# Nanobody variants against a Kp4 domain-containing protein from Purpureocillium

Target sequence: MQLHYSLVAVLASLHIAVASGRKGSCDGNWTCDHAWTAGMPVLQWIRAQTFSFPKGHRFKSGEHIICRYYMWGPAGFCAFLENTKDGASGQRVLELLKAIADRGCTRCGSYPVKGEKGTPEWDGQLTVNYVHATNCEGACI

Starting nanobody (VHH), numbered sequentially along the chain: DVQLVESGGGLVQPGGSLRLSCAASESISSFFGMAWYRQGPGEQRELVAVIFSDGDKLYADSVKGRFTISRDNAKNMVYLLMSNLRPEDTAVYYCNRGRNSPWGQGTQVTVSS

Predicted starting complex, target first:
């Protein structure tokens, strides 16, 4: 086993920390620290809402997918795609939300549509974050 | 529309256990999963647990570690095993496959000494 892989992994960790918003992260608005709803962290609640998606439904970039009001509304937390030309299916949205959770996020975060090797600016990402106007509550279908 | 029939409720002592069953009239493969909800007296219906078609599971924090959702695809059955029951678990329990699906009659669970 080469010790240099460990040092490269440490440098890669530092590189990932610097670019965390580009390759998946748990970052979000400060309100994310308070995003607990219906007896669970908001990411878990949002993931739970996906069970009712029609299998053939597709979401477009910028479209709110699932939302939950924060306190007074109309603001709250939404899942949405960004920077993706072709959008994503409901199944892919479910997989991406799970990928955010599998990185250890509980509230807010993002994950590239093309996985760990994707470039969010070019290939798009799924984001869970605070938005100023949700425009829906629950699944936004 | 799929028809869903809940059963297995009853009166149980605090600390007791029950297993709820949800029989579906057709395959649940049309959706990504199935959920259990509950509604207590004078309360809104709340999500309790979800099982997805890939077997992944989610629970409300109030029941995590005490309730287990499971399914038997061959029988088109979804189950909710409830352990260490508390008076606040008293509710009518419903299974459902999504917000557009009709609700069944539910099954009453009463936890009282």
């Amino acid at each position: 086993m080469q010790l240099h892989y460990s040092l490269v992994a440490v440098l890669a960790s530092l590189h990932i920390a610097v670019a965390s918003g580009r390759k998946g992260s748990c970052d979000g608005n400060w309100t994310c620290d308070h995003a607990w709803t219906a007896g669970m962290p908001v990411l878990q609640w949002i993931r739970a809402q996906t069970f009712s998606f029609p299998k053939g439904h597709r979401f477009k970039s910028g479209e709110h997918i699932i939302c939950r009001y924060y306190m007074w509304g109309p603001a709250g937390f939404c899942a949405f795609l960004e920077n993706t030309k072709d959008g994503a299916s409901g199944q892919r949205v479910l997989e991406l939300l799970k990928a955010i959770a599998d990185r250890g996020c509980t509230r807010c975060g993002s994950y590239p549509v093309k996985g760990e090797k994707g470039t969010p600016e070019w290939d798009g990402q799924l984001t869970v974050n605070y938005v100023h106007a949700t425009n829906c509550e629950g699944a936004c279908i | 529309d799929v028809q869903l029939v809940e059963s297995g409720g009853g009166l149980v002592q605090p600390g007791g256990s029950l297993r709820l069953s949800c029989a579906a009239s057709e395959s649940i493969s049309s959706f990504f999963g199935m959920a259990w909800y509950r509604q207590g007296p004078g309360e809104q219906r709340e999500l309790v647990a979800v099982i997805f078609s890939d077997g992944d599971k989610l629970y409300a924090d109030s029941v995590k570690g005490r309730f287990t959702i499971s399914r038997d695809n061959a029988k088109n059955m979804v189950y909710l095993l409830m352990s260490n029951l508390r008076p606040e678990d008293t509710a009518v329990y419903y299974c459902n496959r999504g917000r557009n699906s009709p609700w069944g009659q539910g099954t009453q669970v009463t936890v009282s000494s």

All structures and changes in binding described here are computed from predicted interfaces, and none is measured.

## Gly33 to Thr and Tyr59 to Arg

With binder Gly33 (CDR1) mutated to Thr and Tyr59 (CDR2) to Arg, predicted affinity falls. In the parent sequence, both residues hydrogen-bond through their backbones, Gly33 to target Phe51 and Tyr59 to target Gln44. The variant has no reliable pose. A branched side chain may crowd the close backbone approach at position 33, but the two effects cannot be separated.

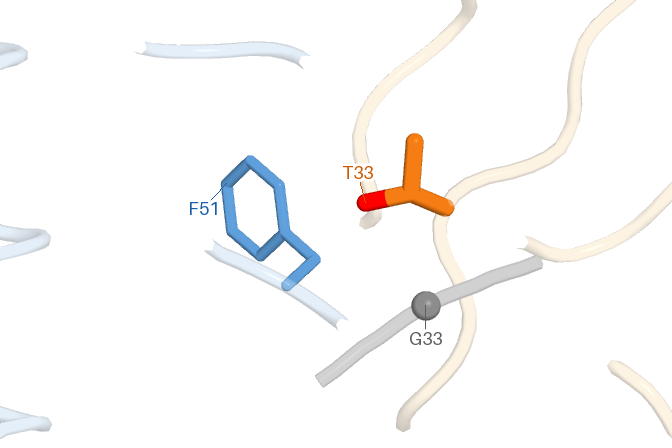
Gly33 to Thr beside target Phe51, with the old side chain in gray, the new one in orange and target residues in blue. Only one of the repeated predictions is pictured each time, with dashes for its possible hydrogen bonds; some don't hold up in repeat predictions, and the text doesn't count them.

## Phe31 to Ile and Arg99 to Ser

Mutating binder Phe31 (CDR1) to Ile and Arg99 (CDR3) to Ser leaves predicted affinity about level. Phe31 only grazes target Phe51, Ser52, Phe53 and Lys55, and Ile31 makes no consistent contact. Arg99 brushes target Ser52 and Ile141, whereas Ser99 brushes Ala139. Neither original side chain appears to contribute much, and the parent sequence is retained.

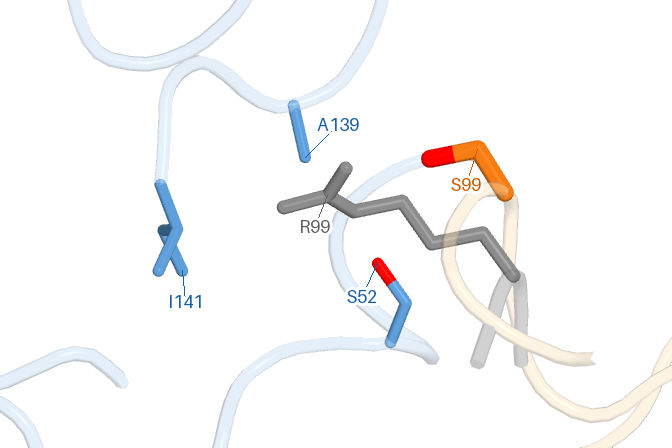
Arg99 to Ser, with target Ser52, Ala139 and Ile141.

## Gly33 to Glu

The binder variant with Gly33 mutated to Glu scores below the parent sequence and cannot be placed with confidence. Glycine, which lacks a side chain, probably lets the binder backbone come close enough to pair with that of target Phe51. Glutamate would bring both bulk and charge next to this hydrophobic residue.

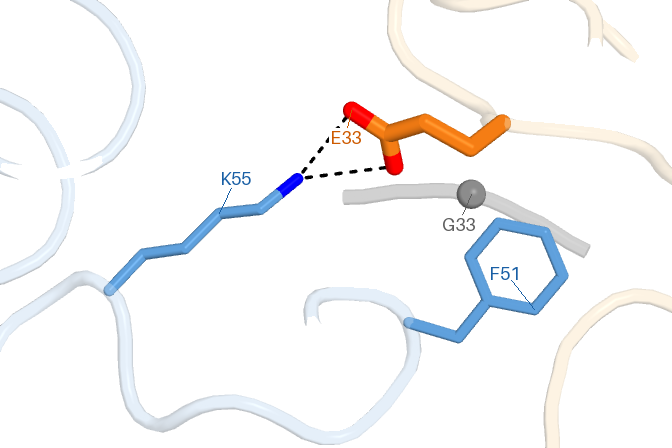
Gly33 to Glu, with target Phe51 and Lys55.

## Ala35 to Tyr and Asp56 to Leu

The modelled interface deteriorates when binder Ala35 (CDR1) becomes Tyr and Asp56 (CDR2) becomes Leu. Ala35 lies against target Phe51, while Asp56 forms a salt bridge with target Arg47 and contacts Lys98. No dependable pose emerges. Tyrosine may be too large for the space beside Phe51, and leucine cannot pair with a positive charge, so either could be responsible.

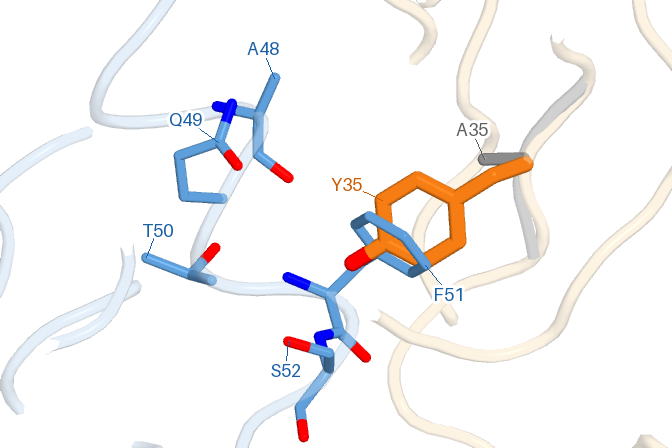
Ala35 to Tyr, overlaid on the parent pose, with target Ala48, Gln49, Thr50, Phe51 and Ser52.

## Gly98 to Leu

Predicted affinity is lower with Leu in place of binder Gly98 in CDR3. The glycine makes only marginal contact with target Phe51 and Ser52, and the variant's placement is uncertain. Such light contact may conceal a tight space, or the loop may need a backbone shape that glycine adopts most easily.

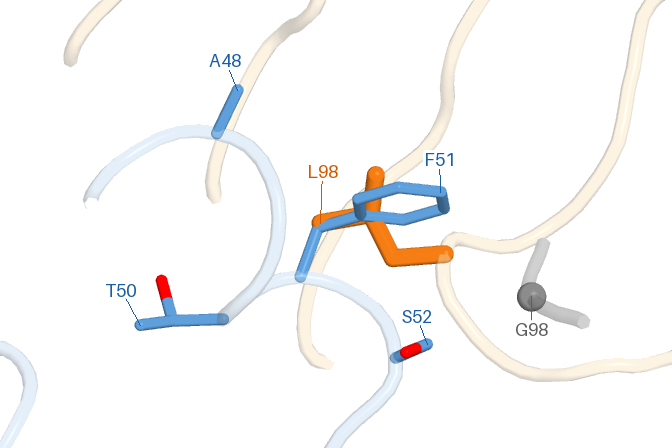
Gly98 to Leu, overlaid on the parent pose, with target Ala48, Thr50, Phe51 and Ser52.

## Asp56 to Ala and Leu58 to Glu

Changing binder Asp56 to Ala and Leu58 to Glu, both in CDR2, gives what is expected to be a weaker binder, with no well-defined pose. Alanine lacks the carboxylate that pairs with target Arg47. Glutamate puts a charge where Leu58 rests on the target helix at Gln44, Arg47 and Ala48, and evidently does not compensate, although the individual effects are unresolved.

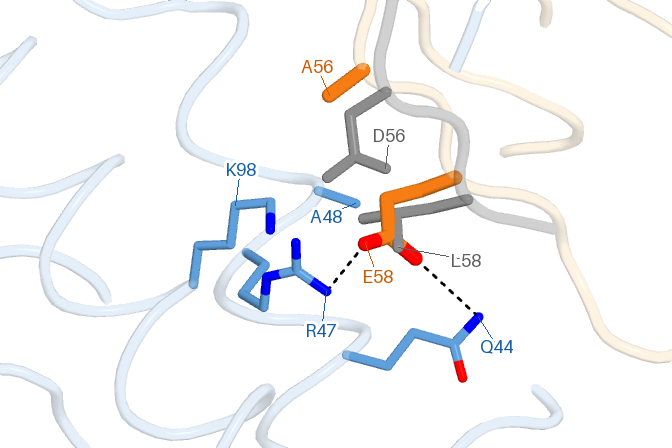
Asp56 to Ala and Leu58 to Glu, with target Gln44, Arg47, Ala48 and Lys98.

## Gly98 to Asp

Binder Gly98 to Asp lowers predicted affinity. The glancing contacts with target Phe51 and Ser52 give way to an unresolved complex. Because a hydrophobic and an acidic side chain fare alike here, the likely constraint is space or backbone conformation rather than polarity.

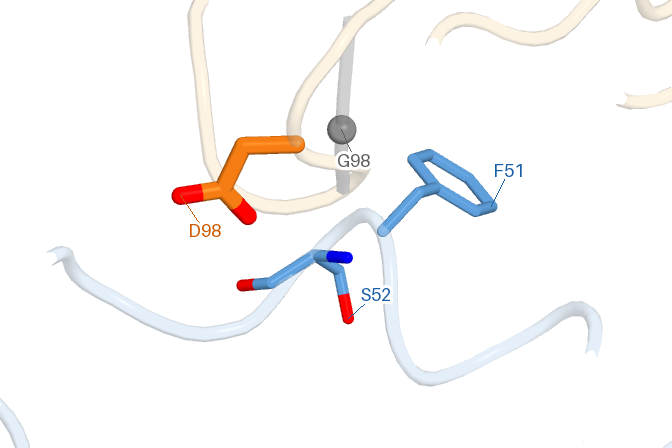
Gly98 to Asp, with target Phe51 and Ser52.

## Gly33 to Ala and Phe52 to Trp

A variant combining binder Gly33 to Ala with Phe52 to Trp (CDR2) scores below the parent sequence, and its pose is unreliable. Alanine adds a methyl group at the backbone pairing with target Phe51. Tryptophan enlarges a ring that already sits against target Phe51 and Leu94. Either could disturb a close fit.

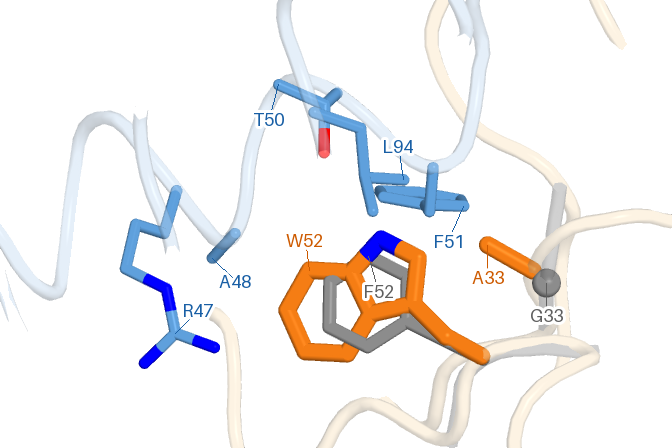
Gly33 to Ala and Phe52 to Trp, overlaid on the parent pose, with target Arg47, Ala48, Thr50, Phe51 and Leu94.

## Leu58 to Gln

Predicted affinity falls when binder Leu58 is mutated to Gln, and no convincing complex is obtained. Although target Gln44 and Arg47 have polar tips, their aliphatic stems can form a nonpolar surface with Ala48. That surface probably suits leucine better than an amide of similar size.

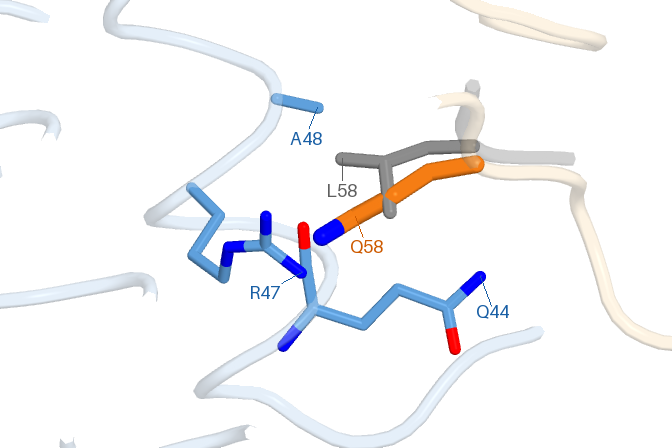
Leu58 to Gln, with target Gln44, Arg47 and Ala48.

## Leu58 to Ile and Arg99 to Val

With binder Leu58 mutated to Ile and Arg99 to Val, predicted affinity is much higher. Ile58 covers the same target residues as leucine: Gln44, Arg47 and Ala48. Val99 settles against target Ser52, which arginine only skims. Binder Phe52 gains contact with target Ala48, while binder Phe32 loses contact with target Leu94.

Both new side chains are compact, hydrophobic and β-branched, and may seat more firmly than their more flexible predecessors. Neither can be credited alone. Both mutations enter the parent sequence.

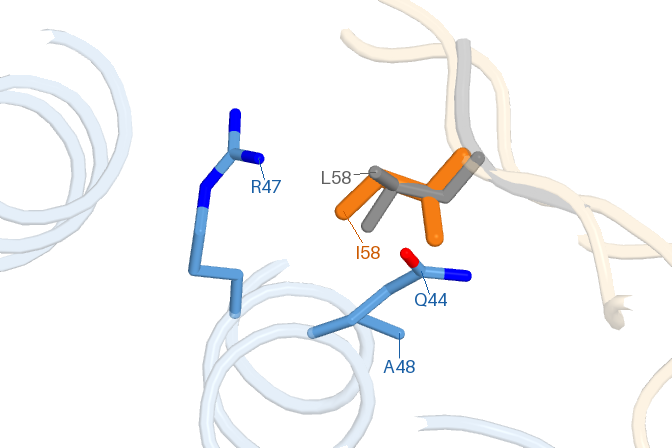
Leu58 to Ile, with target Gln44, Arg47 and Ala48.

## Phe52 to Gly

Binder Phe52 to Gly makes the modelled interface deteriorate sharply. In the updated parent sequence, the ring contacts target Ala48, Thr50, Phe51 and Leu94. The variant lacks a credible pose, which suggests that covering this largely hydrophobic patch helps anchor the nanobody.

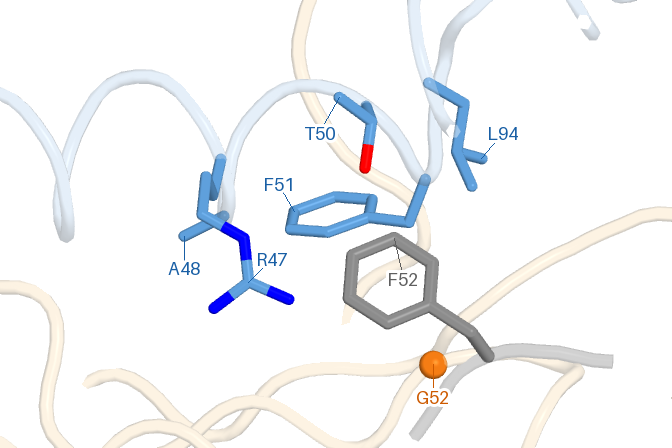
Phe52 to Gly, with target Arg47, Ala48, Thr50, Phe51 and Leu94.

## Ile58 to Thr

The variant with binder Ile58 mutated to Thr scores far below the parent sequence and has no settled orientation. Threonine keeps the β-branch but is shorter and carries a hydroxyl. Branching alone therefore seems insufficient against target Gln44, Arg47 and Ala48, where nonpolar bulk probably matters.

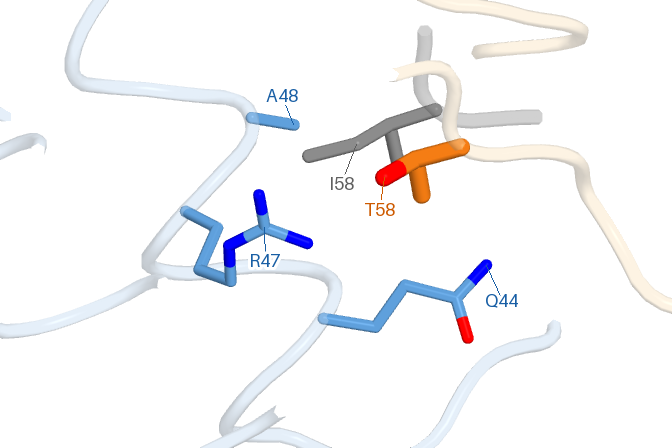
Ile58 to Thr, with target Gln44, Arg47 and Ala48.

## Phe52 to Ser and Asn96 to Phe

Mutating binder Phe52 to Ser and Asn96 (CDR3) to Phe is expected to give a much weaker binder. Serine is too small to cover target Ala48, Thr50, Phe51 and Leu94, and a new ring at position 96, where asparagine just reaches Phe51, does not restore a reliable pose. Losing Phe52 could suffice to explain the result, so the effect of Phe96 is unknown.

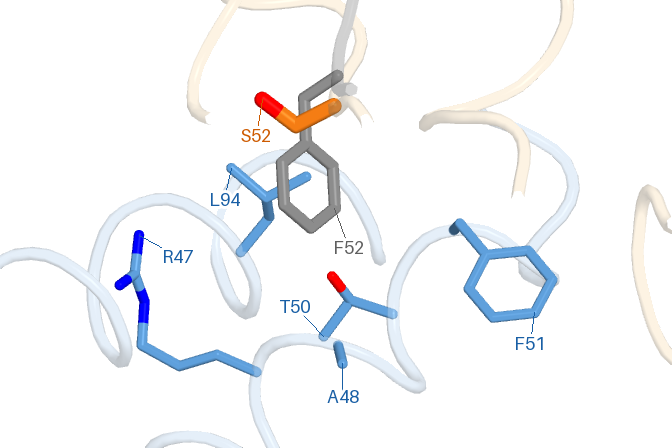
Phe52 to Ser, with target Arg47, Ala48, Thr50, Phe51 and Leu94.

## Phe32 to Leu

Predicted affinity rises with binder Phe32 to Leu in CDR1. Phenylalanine contacts target Phe51, Phe53, Gly90 and Gln91. Leucine keeps these partners, adds Thr50, Lys55 and Leu94, and forms a backbone hydrogen bond with Phe53. Nearby, binder Ser29 and Ser30 gain backbone hydrogen bonds to target Lys55, and binder Phe31 comes to rest on target Phe53.

The smaller hydrophobic side chain appears to let the whole loop lie closer to the target. Leu32 is carried into the parent sequence.

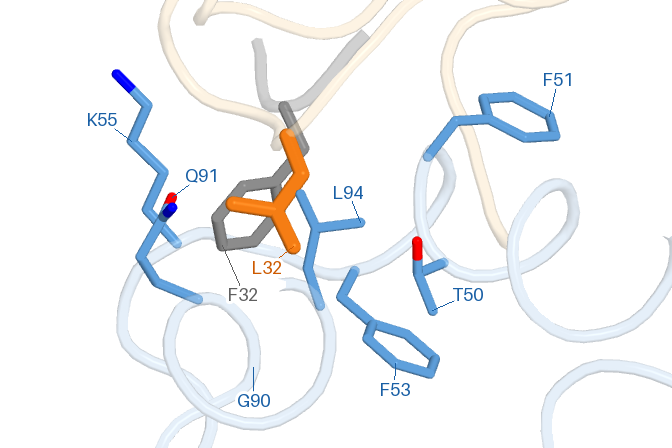
Phe32 to Leu, with target Thr50, Phe51, Phe53, Lys55, Gly90, Gln91 and Leu94.

## Phe52 to Ala and Tyr59 to Leu

Predicted affinity is far lower when binder Phe52 becomes Ala and Tyr59 becomes Leu. Whereas Phe52 lies against target Ala48, Phe51 and Leu94, alanine scarcely reaches Leu94. Leu59 lacks the backbone hydrogen bond to target Gln44 and only brushes Met40.

Binder Asp56 gains contact with target Lys98, but CDR1 loosens: Ser30 loses its bond to target Lys55, and Phe31 leaves target Phe53 and Pro54. The disturbance thus spreads beyond CDR2, though each mutation's share is unknown.

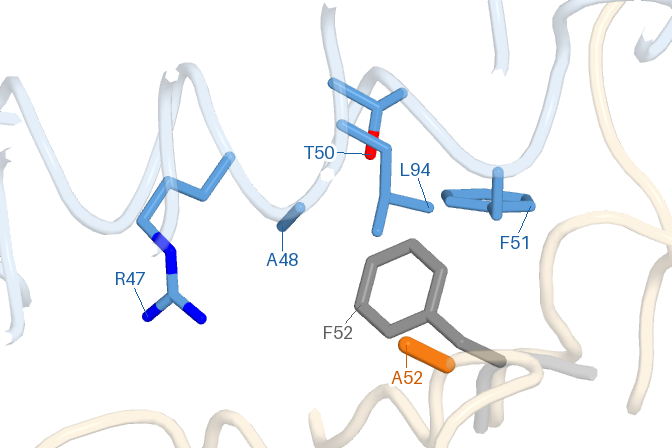
Phe52 to Ala, with target Arg47, Ala48, Thr50, Phe51 and Leu94.

## Ile58 to Trp

With binder Ile58 mutated to Trp, the modelled interface deteriorates markedly. Tryptophan retains target Gln44 and Ala48 but exchanges Arg47 for Met40. Binder Val50 and Phe52 both lose target Ala48, and binder Tyr59 loses its hydrogen bond to Gln44. The indole probably props CDR2 away from the helix, suggesting that this site limits size as well as polarity.

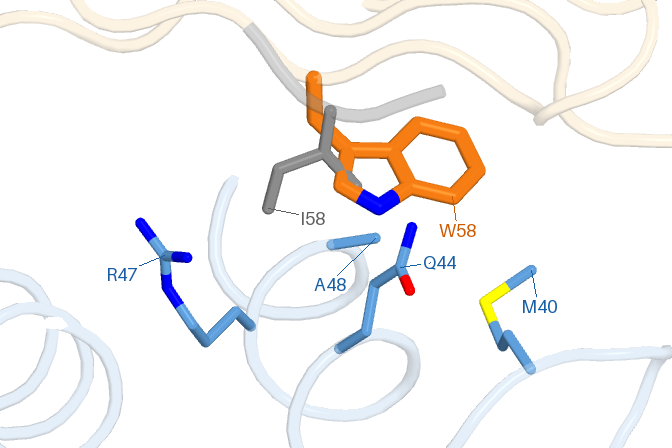
Ile58 to Trp, with target Met40, Gln44, Arg47 and Ala48.

## Phe52 to Trp

On its own, binder Phe52 to Trp scores below the parent sequence. Tryptophan keeps target Ala48 and Leu94, reaches Arg47 and hydrogen-bonds to Thr50, but no longer lies against Phe51. The new polar contact apparently does not repay the lost aromatic packing. Since smaller residues also fare poorly, phenylalanine seems well matched to this site.

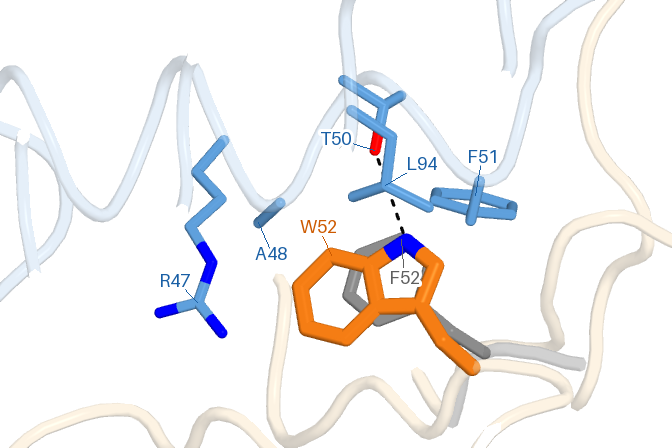
Phe52 to Trp, with target Arg47, Ala48, Thr50, Phe51 and Leu94.

## Ser53 to Asp

Binder Ser53 to Asp in CDR2 is expected to give a stronger binder. Serine makes only fleeting contact with target Lys55 and Gln91, whereas aspartate forms a salt bridge with Lys55. Binder Val99 also gains a backbone hydrogen bond with target Ser52. The new charge pairing plausibly helps outweigh two losses: the contact of binder Leu32 with Lys55, and the salt bridge from binder Asp56 to target Arg47. Asp53 is retained.

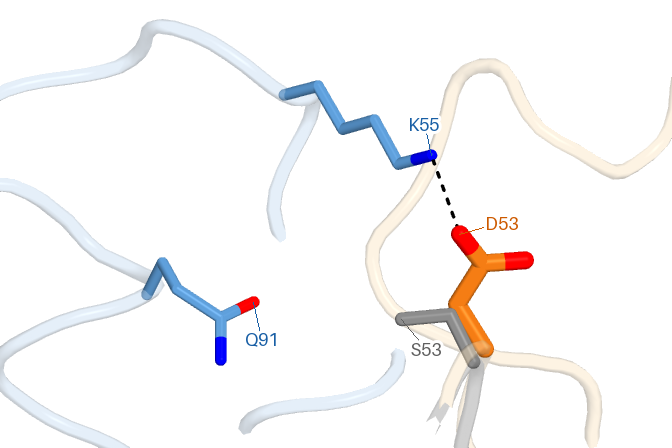
Ser53 to Asp, with target Lys55 and Gln91.

## Final design

The best design overall carries Phe32 to Leu, Ser53 to Asp, Leu58 to Ile and Arg99 to Val. Its predicted affinity is much higher than that of the starting nanobody, and its interface is modelled with confidence.

Final sequence: DVQLVESGGGLVQPGGSLRLSCAASESISSFLGMAWYRQGPGEQRELVAVIFDDGDKIYADSVKGRFTISRDNAKNMVYLLMSNLRPEDTAVYYCNRGVNSPWGQGTQVTVSS

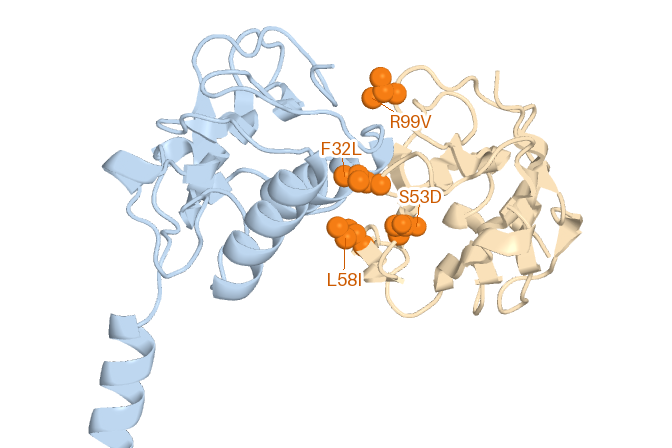
The final complex, with the target in pale blue, the binder in pale orange and side chains that differ from the start as orange spheres.

## What the predictions favor on this target

The predictions favor a closely fitted hydrophobic surface around target Phe51, supplied by binder Leu32, Ala35, Tyr37, Val50 and Phe52. Position 52 does best with phenylalanine, and position 32 does better with leucine than with an aromatic ring. At position 58, a medium-sized aliphatic side chain suits target Gln44, Arg47 and Ala48. Isoleucine there is favored in combination with Val99, which lies against target Ser52 and Ile141.

Backbone hydrogen bonds align this core. Binder Ser29, Ser30, Leu32, Gly33 and Val99 engage the target stretch from Phe51 to Lys55, while binder Tyr59 and Asp61 bond to target Gln44 and Gly39, respectively. Acidic side chains suit the basic rim, where binder Asp53 pairs with target Lys55 and binder Asp56 with target Lys98 in the final model.

The predictions argue against replacing binder Gly33 or Gly98, shrinking or enlarging Phe52, and placing polar or very bulky residues at position 58. Variants that alter Ala35, Asp56, Tyr59 or Asn96 also score lower, but only alongside other mutations, so the requirements at those positions are less certain.